Side-chain replacements in a minibinder against a B12-binding domain-containing protein

The target was a B12-binding domain-containing protein from Betaproteobacteria.

Target sequence: MSSTLNESTYQQYLSALLAGERAQCASIVQSLVAAGTDLKTLYIMLFQRAMYQVGDLWENQRISVATEHLATAITERMLSLVQPHAFAGQQRERSIVVACVADEYHQLGGRMIADFCELHGWRGYFLGVDTPLPKLLLTIEERRPTLVGLSLSLSINLPQLIKALDAITDKFPAQPILVGGQALRWGGMEAVQAYPNATCISSLDELELQLATYAQ

Starting binder sequence: NKKKKKIKKELIKKKKELKKLTFDPTHKVLKKQALQKIDFILENDFSIKTLKKFLKGLEKFIKVIKENR

In silico complex, binder last:
């Protein structure tokens, strides 16, 4: 069993994930962590890559909705498995508040954004799925975060994203907002461009670049 | 399109105004991002609806920065 993240190990992980083999996924992840694999690399090259492929397989009708849901649940457990290794000794001057605008199972994307920011020394506040707009606005006012993250995975929920962008911009015109999620590739990006304080991201790599702008 | 040209001229005026504003260190990133986004908007063909909304948001942003001085 390889302890390095290479193509063979990735394919073993993906196969176990699609088969619903939770213990094998955990064994692979634990071996990679024990071998010193960087957690940012795990998030980008293992977790996000695998879930993008699961999404593609589901969209192309190669797997059932049930298989996709189980893969999502397993991945959430893998994130919890690695989290104790992430945050020793860091000074946390910057924060992000992340919310999902949709009422579906896209909590994983928002969770991963918050976790990835914490890997970079930020305080991450993930509000969960289906966050009511008044709760989001109150949290922004109380926490005064450096960034607000909004997750959109389905095009049908674009109106809820627009409502959130309008409300945040109206009440907090100088609040930076990051908008992420698969649905933005299908028409939502132009809508986000109407907000001077909002920026689209399509990957954790792009998130890393955005976080780097705050290092100065 | 005459309507788009008018809005783009106003965006250019707001870009100049934004450049002259002094930002405290906590808003430094916002100034840079807003200037870059204005350039992106001006360099691409966006709808009148998008341009009008962006201009309104930019006006609100500038107003808040001036009031926090």
């Amino acid at each position: 069993m390889s302890s390095t993240l290479n193509e063979s190990t990735y394919q073993q992980y993906l196969s176990a994930l699609l088969a619903g083999e939770r213990a094998q996924c955990a064994s692979i992840v634990q071996s990679l962590v024990a071998a010193g694999t960087d957690l940012k690399t795990l998030y980008i090259m293992l977790f996000q890559r695998a879930m993008y492929q699961v999404g593609d397989l589901w969209e192309n009708q190669r797997i059932s909705v049930a298989t996709e849901h189980l893969a999502t649940a397993i991945t959430e457990r893998m994130l919890s498995l690695v989290q104790p290794h992430a945050f020793a000794g860091q000074q946390r001057e910057r924060s992000i508040v992340v919310a999902c605008v949709a009422d579906e199972y896209h909590q994983l994307g928002g969770r991963m954004i918050a976790d990835f920011c914490e890997l970079h020394g930020w305080r991450g506040y993930f509000l969960g799925v289906d966050t009511p707009l008044p709760k989001l606005l109150l949290t922004i006012e109380e926490r005064r975060p450096t960034l607000v993250g909004l997750s959109l995975s389905l095009s049908i929920n674009l109106p809820q994203l627009i409502k959130a962008l309008d409300a945040i911009t109206d009440k907090f015109p100088a609040q930076p907002i990051l908008v992420g999620g698969q649905a933005l590739r299908w028409g939502g990006m132009e809508a986000v461009q109407a907000y001077p304080n909002a920026t689209c991201i399509s990957s954790l790599d792009e998130l890393e670049l955005q976080l780097a702008t705050y290092a100065q | 399109n005459k309507k788009k040209k008018k809005i783009k001229k106003e965006l250019i005026k707001k870009k100049k105004e934004l450049k002259k504003l002094t930002f405290d260190p906590t808003h430094k990133v916002l100034k840079k991002q807003a200037l870059q986004k204005i350039d992106f908007i001006l360099e691409n063909d966006f709808s009148i609806k998008t341009l009008k909304k962006f201009l309104k948001g930019l006006e609100k942003f500038i107003k808040v920065i001036k009031e926090n001085r």

All structures were computed, and every statement about binding rests on a prediction rather than a measurement.

Round 1 put proline in place of binder Phe46, a loop residue resting on target Glu190 and Gln193, and arginine in place of Leu58, which grazed target Pro196 from helix 3. In the prediction, the double mutant looked like a step backward, and it could not be placed reliably on the target. A stiffened loop or a charge beside a nonpolar contact may have been responsible. The starting sequence remained the working design.

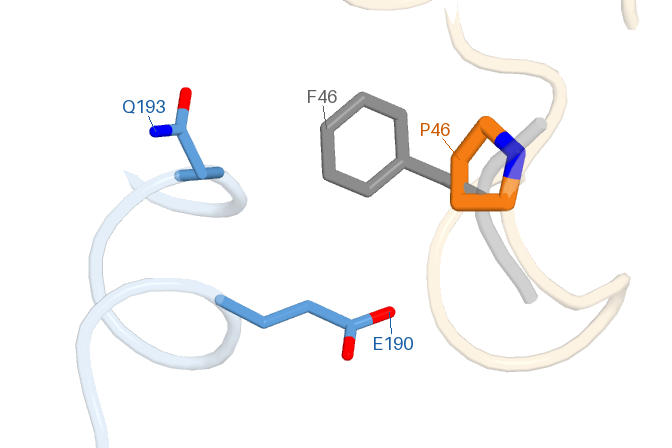
Proline (orange) in place of binder Phe46 (gray), with target Glu190 and Gln193 in blue. Throughout, dashed lines are the polar contacts of just the one model drawn; the description keeps to bonds found in a majority of the models.

Round 2 put proline in place of binder Phe54, whose ring reached from helix 3 to target Ala194, Tyr195 and Pro196. The replacement seemed to hurt predicted binding and was dropped. No dependable arrangement emerged, probably because proline both removed a broad nonpolar contact and disturbed the helix.

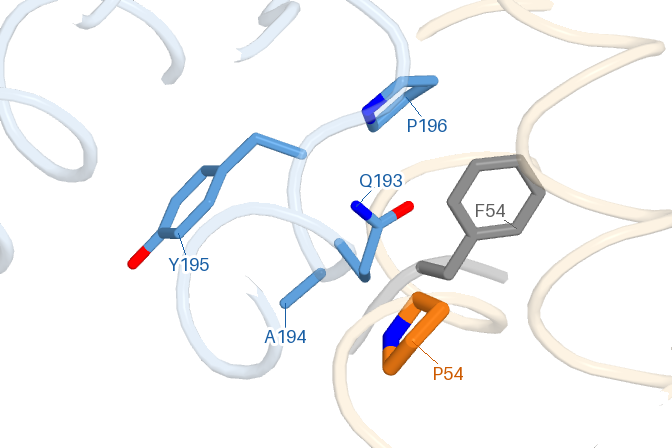
Proline in place of binder Phe54, with target Gln193, Ala194, Tyr195 and Pro196.

Round 3 put methionine in place of Val29, in binder helix 2, which lay against target Thr213 and Tyr214. As a result, predicted affinity was lost, and valine stayed. The binder's position became uncertain. A long, flexible side chain may have fitted this spot less well than a compact one.

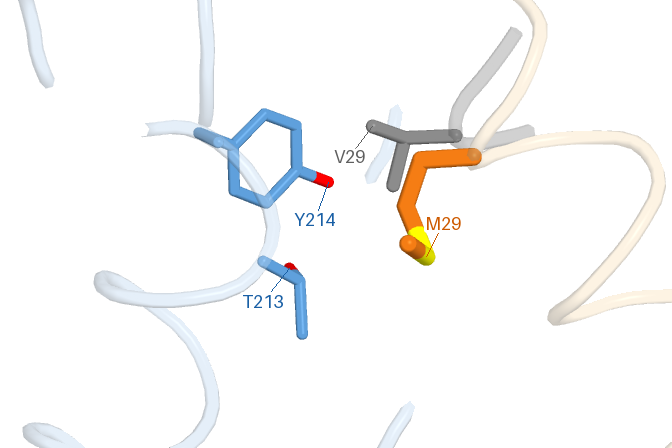
Methionine in place of binder Val29, with target Thr213 and Tyr214.

Round 4 put methionine in place of binder Leu58, at the fringe of target Pro196. The variant showed about the same predicted affinity and was not kept. Methionine settled more fully against Pro196, while binder Leu30 lost its contact with target Ala174, so the two effects may have cancelled.

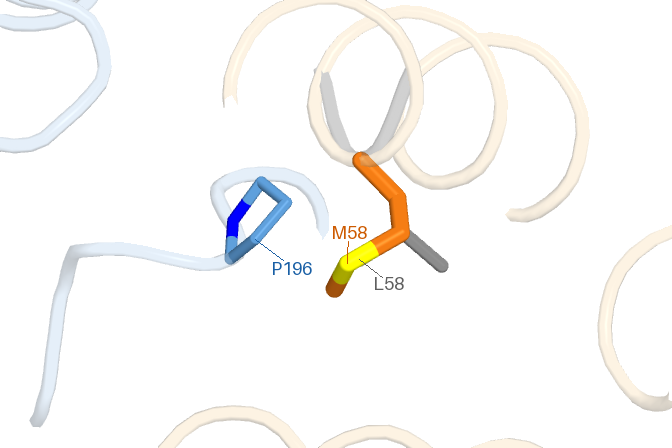
Methionine in place of binder Leu58, with target Pro196.

Round 5 put arginine in place of binder Phe54 and glutamine in place of Phe61. These helix 3 rings had covered target Ala194 to Pro196 and target Ala174, respectively. With the pair, modelled binding weakened, and both replacements were discarded. The complex was too uncertain for contacts to be read. Polar groups probably suited these largely nonpolar surfaces poorly, though neither replacement was tested alone.

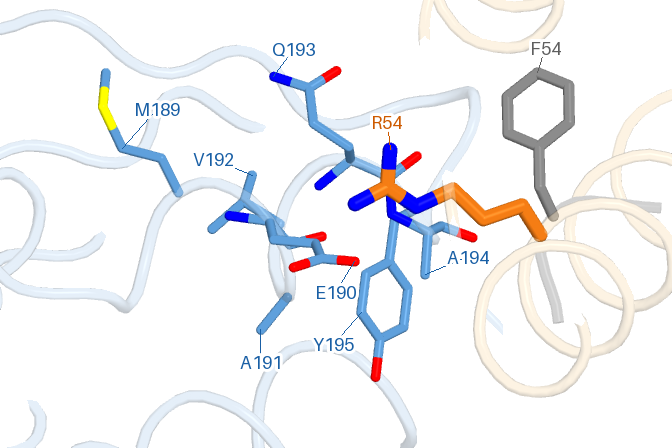
Arginine in place of binder Phe54, overlaid on the working design's pose, with target Met189 through Tyr195.

Round 6 put alanine in place of Val64, which met target Pro173 from late in binder helix 3. The mutant looked neither better nor worse in the prediction, and valine was retained. Alanine still reached Pro173, suggesting that a methyl group sufficed for this contact.

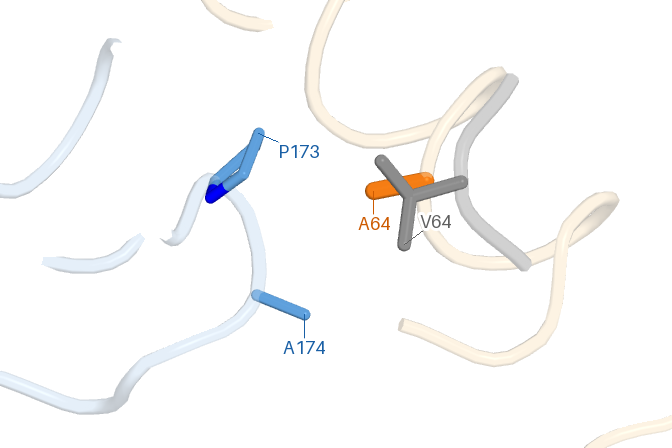
Alanine in place of binder Val64, with target Pro173 and Ala174.

Round 7 put asparagine in place of binder Lys53 and tyrosine in place of Phe61, both in helix 3. The lysine had formed a salt bridge with target Asp166, lain along Ala194 and Tyr195, and hydrogen-bonded to the latter; the phenylalanine had touched target Ala174. The pair seemed to impair computed binding and was set aside. No trustworthy complex resulted. Short, neutral asparagine could not have kept the salt bridge, a plausible cause, although the tyrosine hydroxyl may also have mattered.

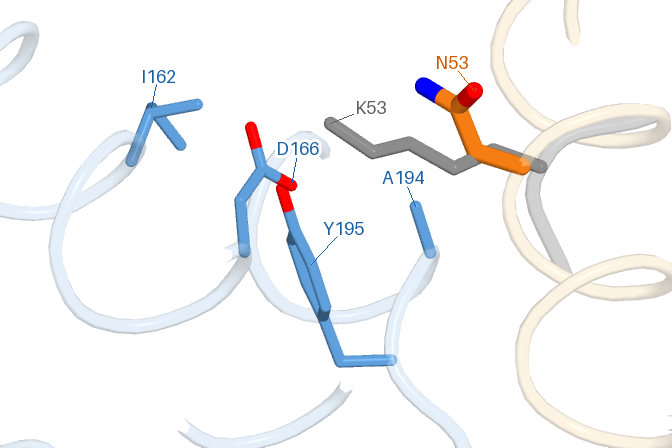
Asparagine in place of binder Lys53, with target Ile162, Asp166, Ala194 and Tyr195.

Round 8 put glutamate in place of Lys9, in binder helix 1, which had no lasting contact with the target. Predicted affinity was neither gained nor lost, and lysine stayed. Glutamate found no steady partner either, so the charge reversal was probably too remote to matter.

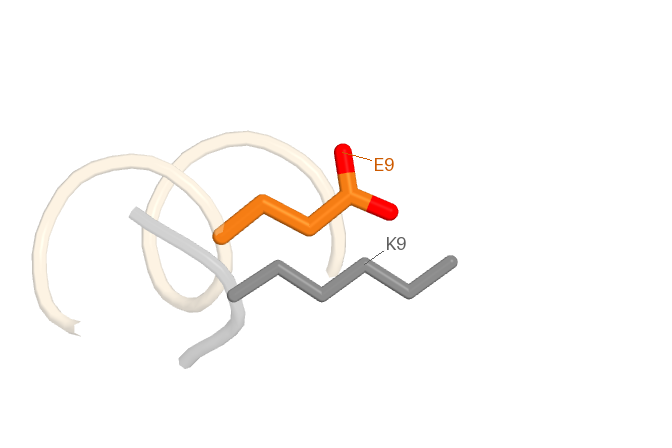
Glutamate in place of binder Lys9, with no target residue near enough to be drawn.

Round 9 put glutamate in place of Gln33, which brushed target Gln210 and Tyr214 from binder helix 2. The variant showed a loss of predicted affinity and was dropped. Its placement was unresolved. Since the two side chains are similar in shape, the likely cost was the new negative charge or the loss of the amide as a hydrogen-bond donor.

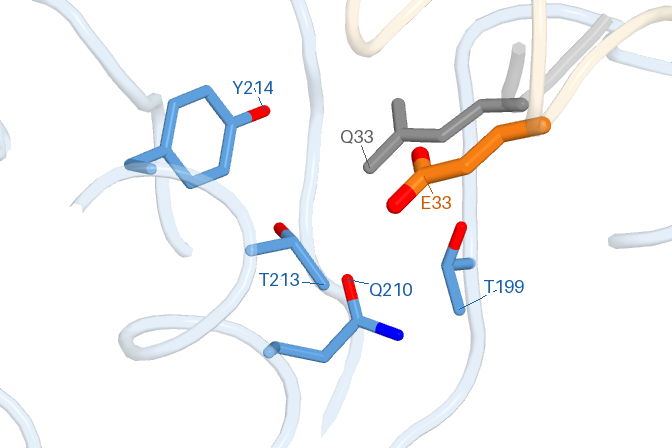
Glutamate in place of binder Gln33, with target Thr199, Gln210, Thr213 and Tyr214.

Round 10 put aspartate in place of binder Phe54, which covered target Ala194 to Pro196, and alanine in place of Leu58, which skimmed that same proline. With these replacements, expected binding weakened, and neither was kept. The model gave no convincing bound arrangement. Removing nonpolar bulk from neighbouring helical turns while adding a charge probably left this patch poorly covered.

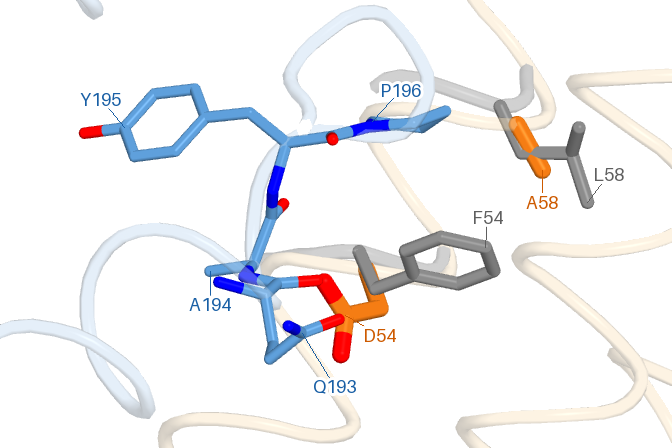
Aspartate and alanine in place of binder Phe54 and Leu58, overlaid on the working design's pose, with target Gln193 through Pro196.

Round 11 put leucine in place of binder Phe54, over target Ala194, Tyr195 and Pro196. The mutant looked level with the working design in predicted binding, and phenylalanine remained. Leucine held Ala194 and Pro196 but gave up Tyr195, against which binder Lys37 now rested. Taken with the earlier variants, this suggested that the position needed nonpolar bulk more than an aromatic ring.

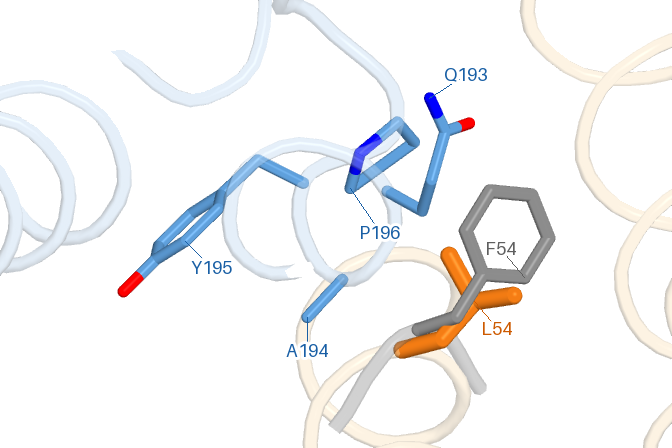
Leucine in place of binder Phe54, with target Gln193, Ala194, Tyr195 and Pro196.

Round 12 put serine in place of Gly57, in binder helix 3, which only just reached target Pro196. The replacement seemed to hurt predicted binding and was discarded. The complex was poorly defined, leaving no contacts to explain the result.

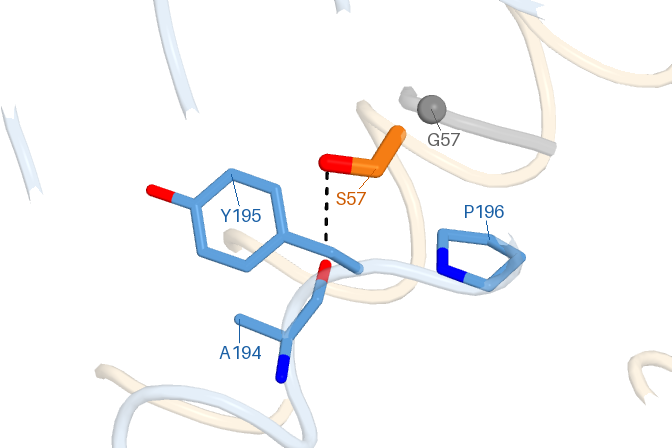
Serine in place of binder Gly57, with target Ala194, Tyr195 and Pro196.

Round 13 put isoleucine in place of binder Thr50, which touched target Ala194 from helix 3, and asparagine in place of Gly57, beside target Pro196. As a result, a large amount of predicted affinity was gained, and this variant became the working design. Isoleucine kept the Ala194 contact and extended to target Glu190. Asparagine lay against target Thr169 and Pro196 and hydrogen-bonded to the backbone of Ala194. Its amide may have reached a partner that the shorter serine could not, but the gain could not be divided between the two replacements.

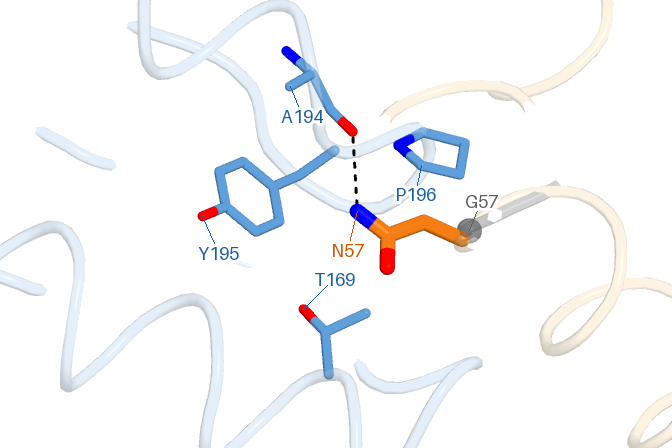
Asparagine in place of binder Gly57, with target Thr169, Ala194, Tyr195 and Pro196.

Round 14 again put alanine in place of binder Val64, against target Pro173, now alongside binder Ile50 and Asn57. With this replacement, predicted binding improved, and it was carried forward. Alanine touched Pro173 just as valine had, so the contacts did not explain why a previously neutral change now helped. The helix may have been seated slightly differently after round 13.

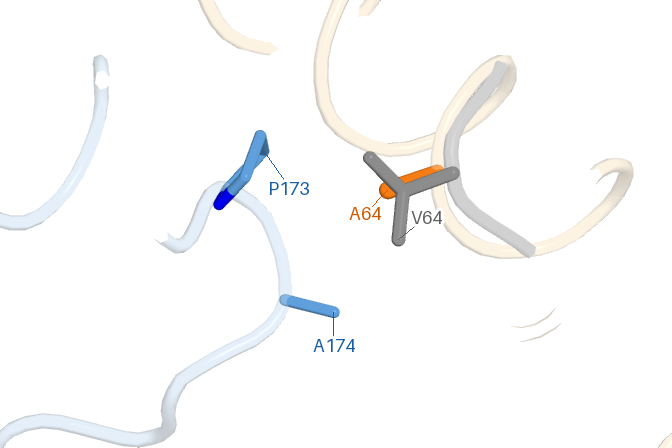
Alanine in place of binder Val64, with target Pro173 and Ala174.

Round 15 put leucine in place of both binder Phe46, the loop residue on target Glu190 and Gln193, and binder Phe61, on target Ala174. The variant showed a gain in predicted affinity and became the working design. Leu46 kept only a glancing contact with its partners, while Leu61 lay against target Pro196. Binder Leu30 exchanged target Pro176 for Asn197, and binder Lys37 added a hydrogen bond to the backbone of target Val192. Smaller side chains may have let the helices settle more favorably, though neither leucine was tested separately.

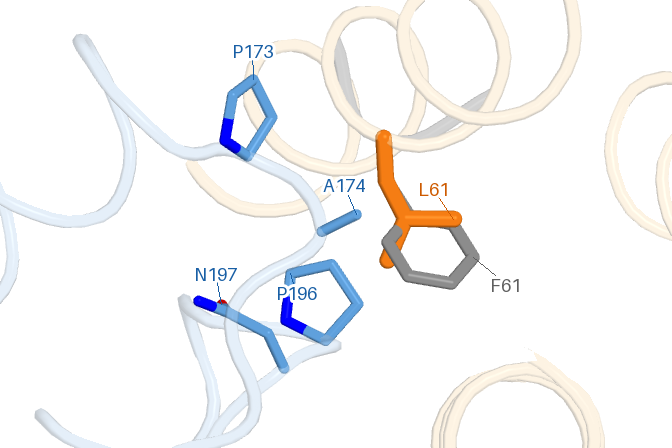
Leucine in place of binder Phe61, with target Pro173, Ala174, Pro196 and Asn197.

The best design overall thus carried Leu46, Ile50, Asn57, Leu61 and Ala64. Its predicted binding was far better than that of the starting design, and its interface was modelled with confidence.

Final binder sequence: NKKKKKIKKELIKKKKELKKLTFDPTHKVLKKQALQKIDFILENDLSIKILKKFLKNLEKLIKAIKENR

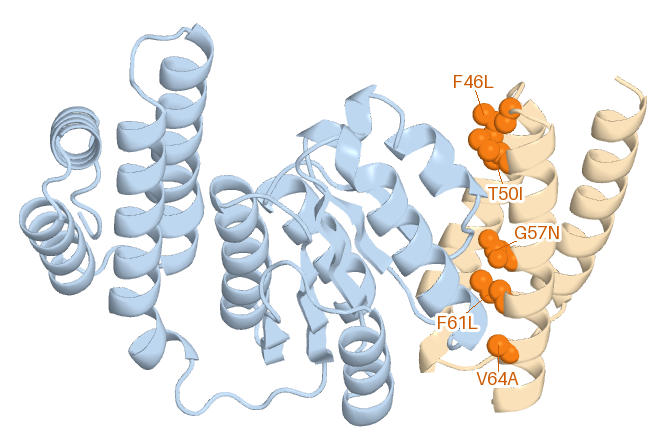
The final complex, with the target in pale blue, the binder in pale orange and the side chains that differ from the start as orange spheres.

The predictions favored a binder that covered the target from Glu190 to Ala198 with helices 2 and 3. On the binder, this meant nonpolar side chains at positions 50, 54, 58 and 61, the last three gathered around target Pro196. Phenylalanine or leucine served at 54, and leucine or methionine at 58. Ile50 was favored together with Asn57, and Leu61 together with Leu46. Around this core, binder Val29 lay on target Thr213 and Tyr214, binder Leu30 on target Ala174 and Asn197, binder Phe40 on target Gln193, and the small binder Ala64 on target Pro173.

The favored polar side chains each had a definite partner. Binder Lys37 hydrogen-bonded to the target backbone at Val192, Tyr195 and Ala198, as did binder Asn57 at target Ala194 and binder Lys28 at target Gln216. Binder Gln33 hydrogen-bonded to target Gln210, and binder Lys53 and Lys60 formed salt bridges with target Asp166 and Asp170, respectively.

The predictions disfavored methionine at binder position 29, glutamate at 33, proline at 54 and serine at 57. Less certainly, since they appeared only in pairs, they also argued against proline at 46, asparagine at 53, a charge at 54, arginine or alanine at 58, and glutamine or tyrosine at 61.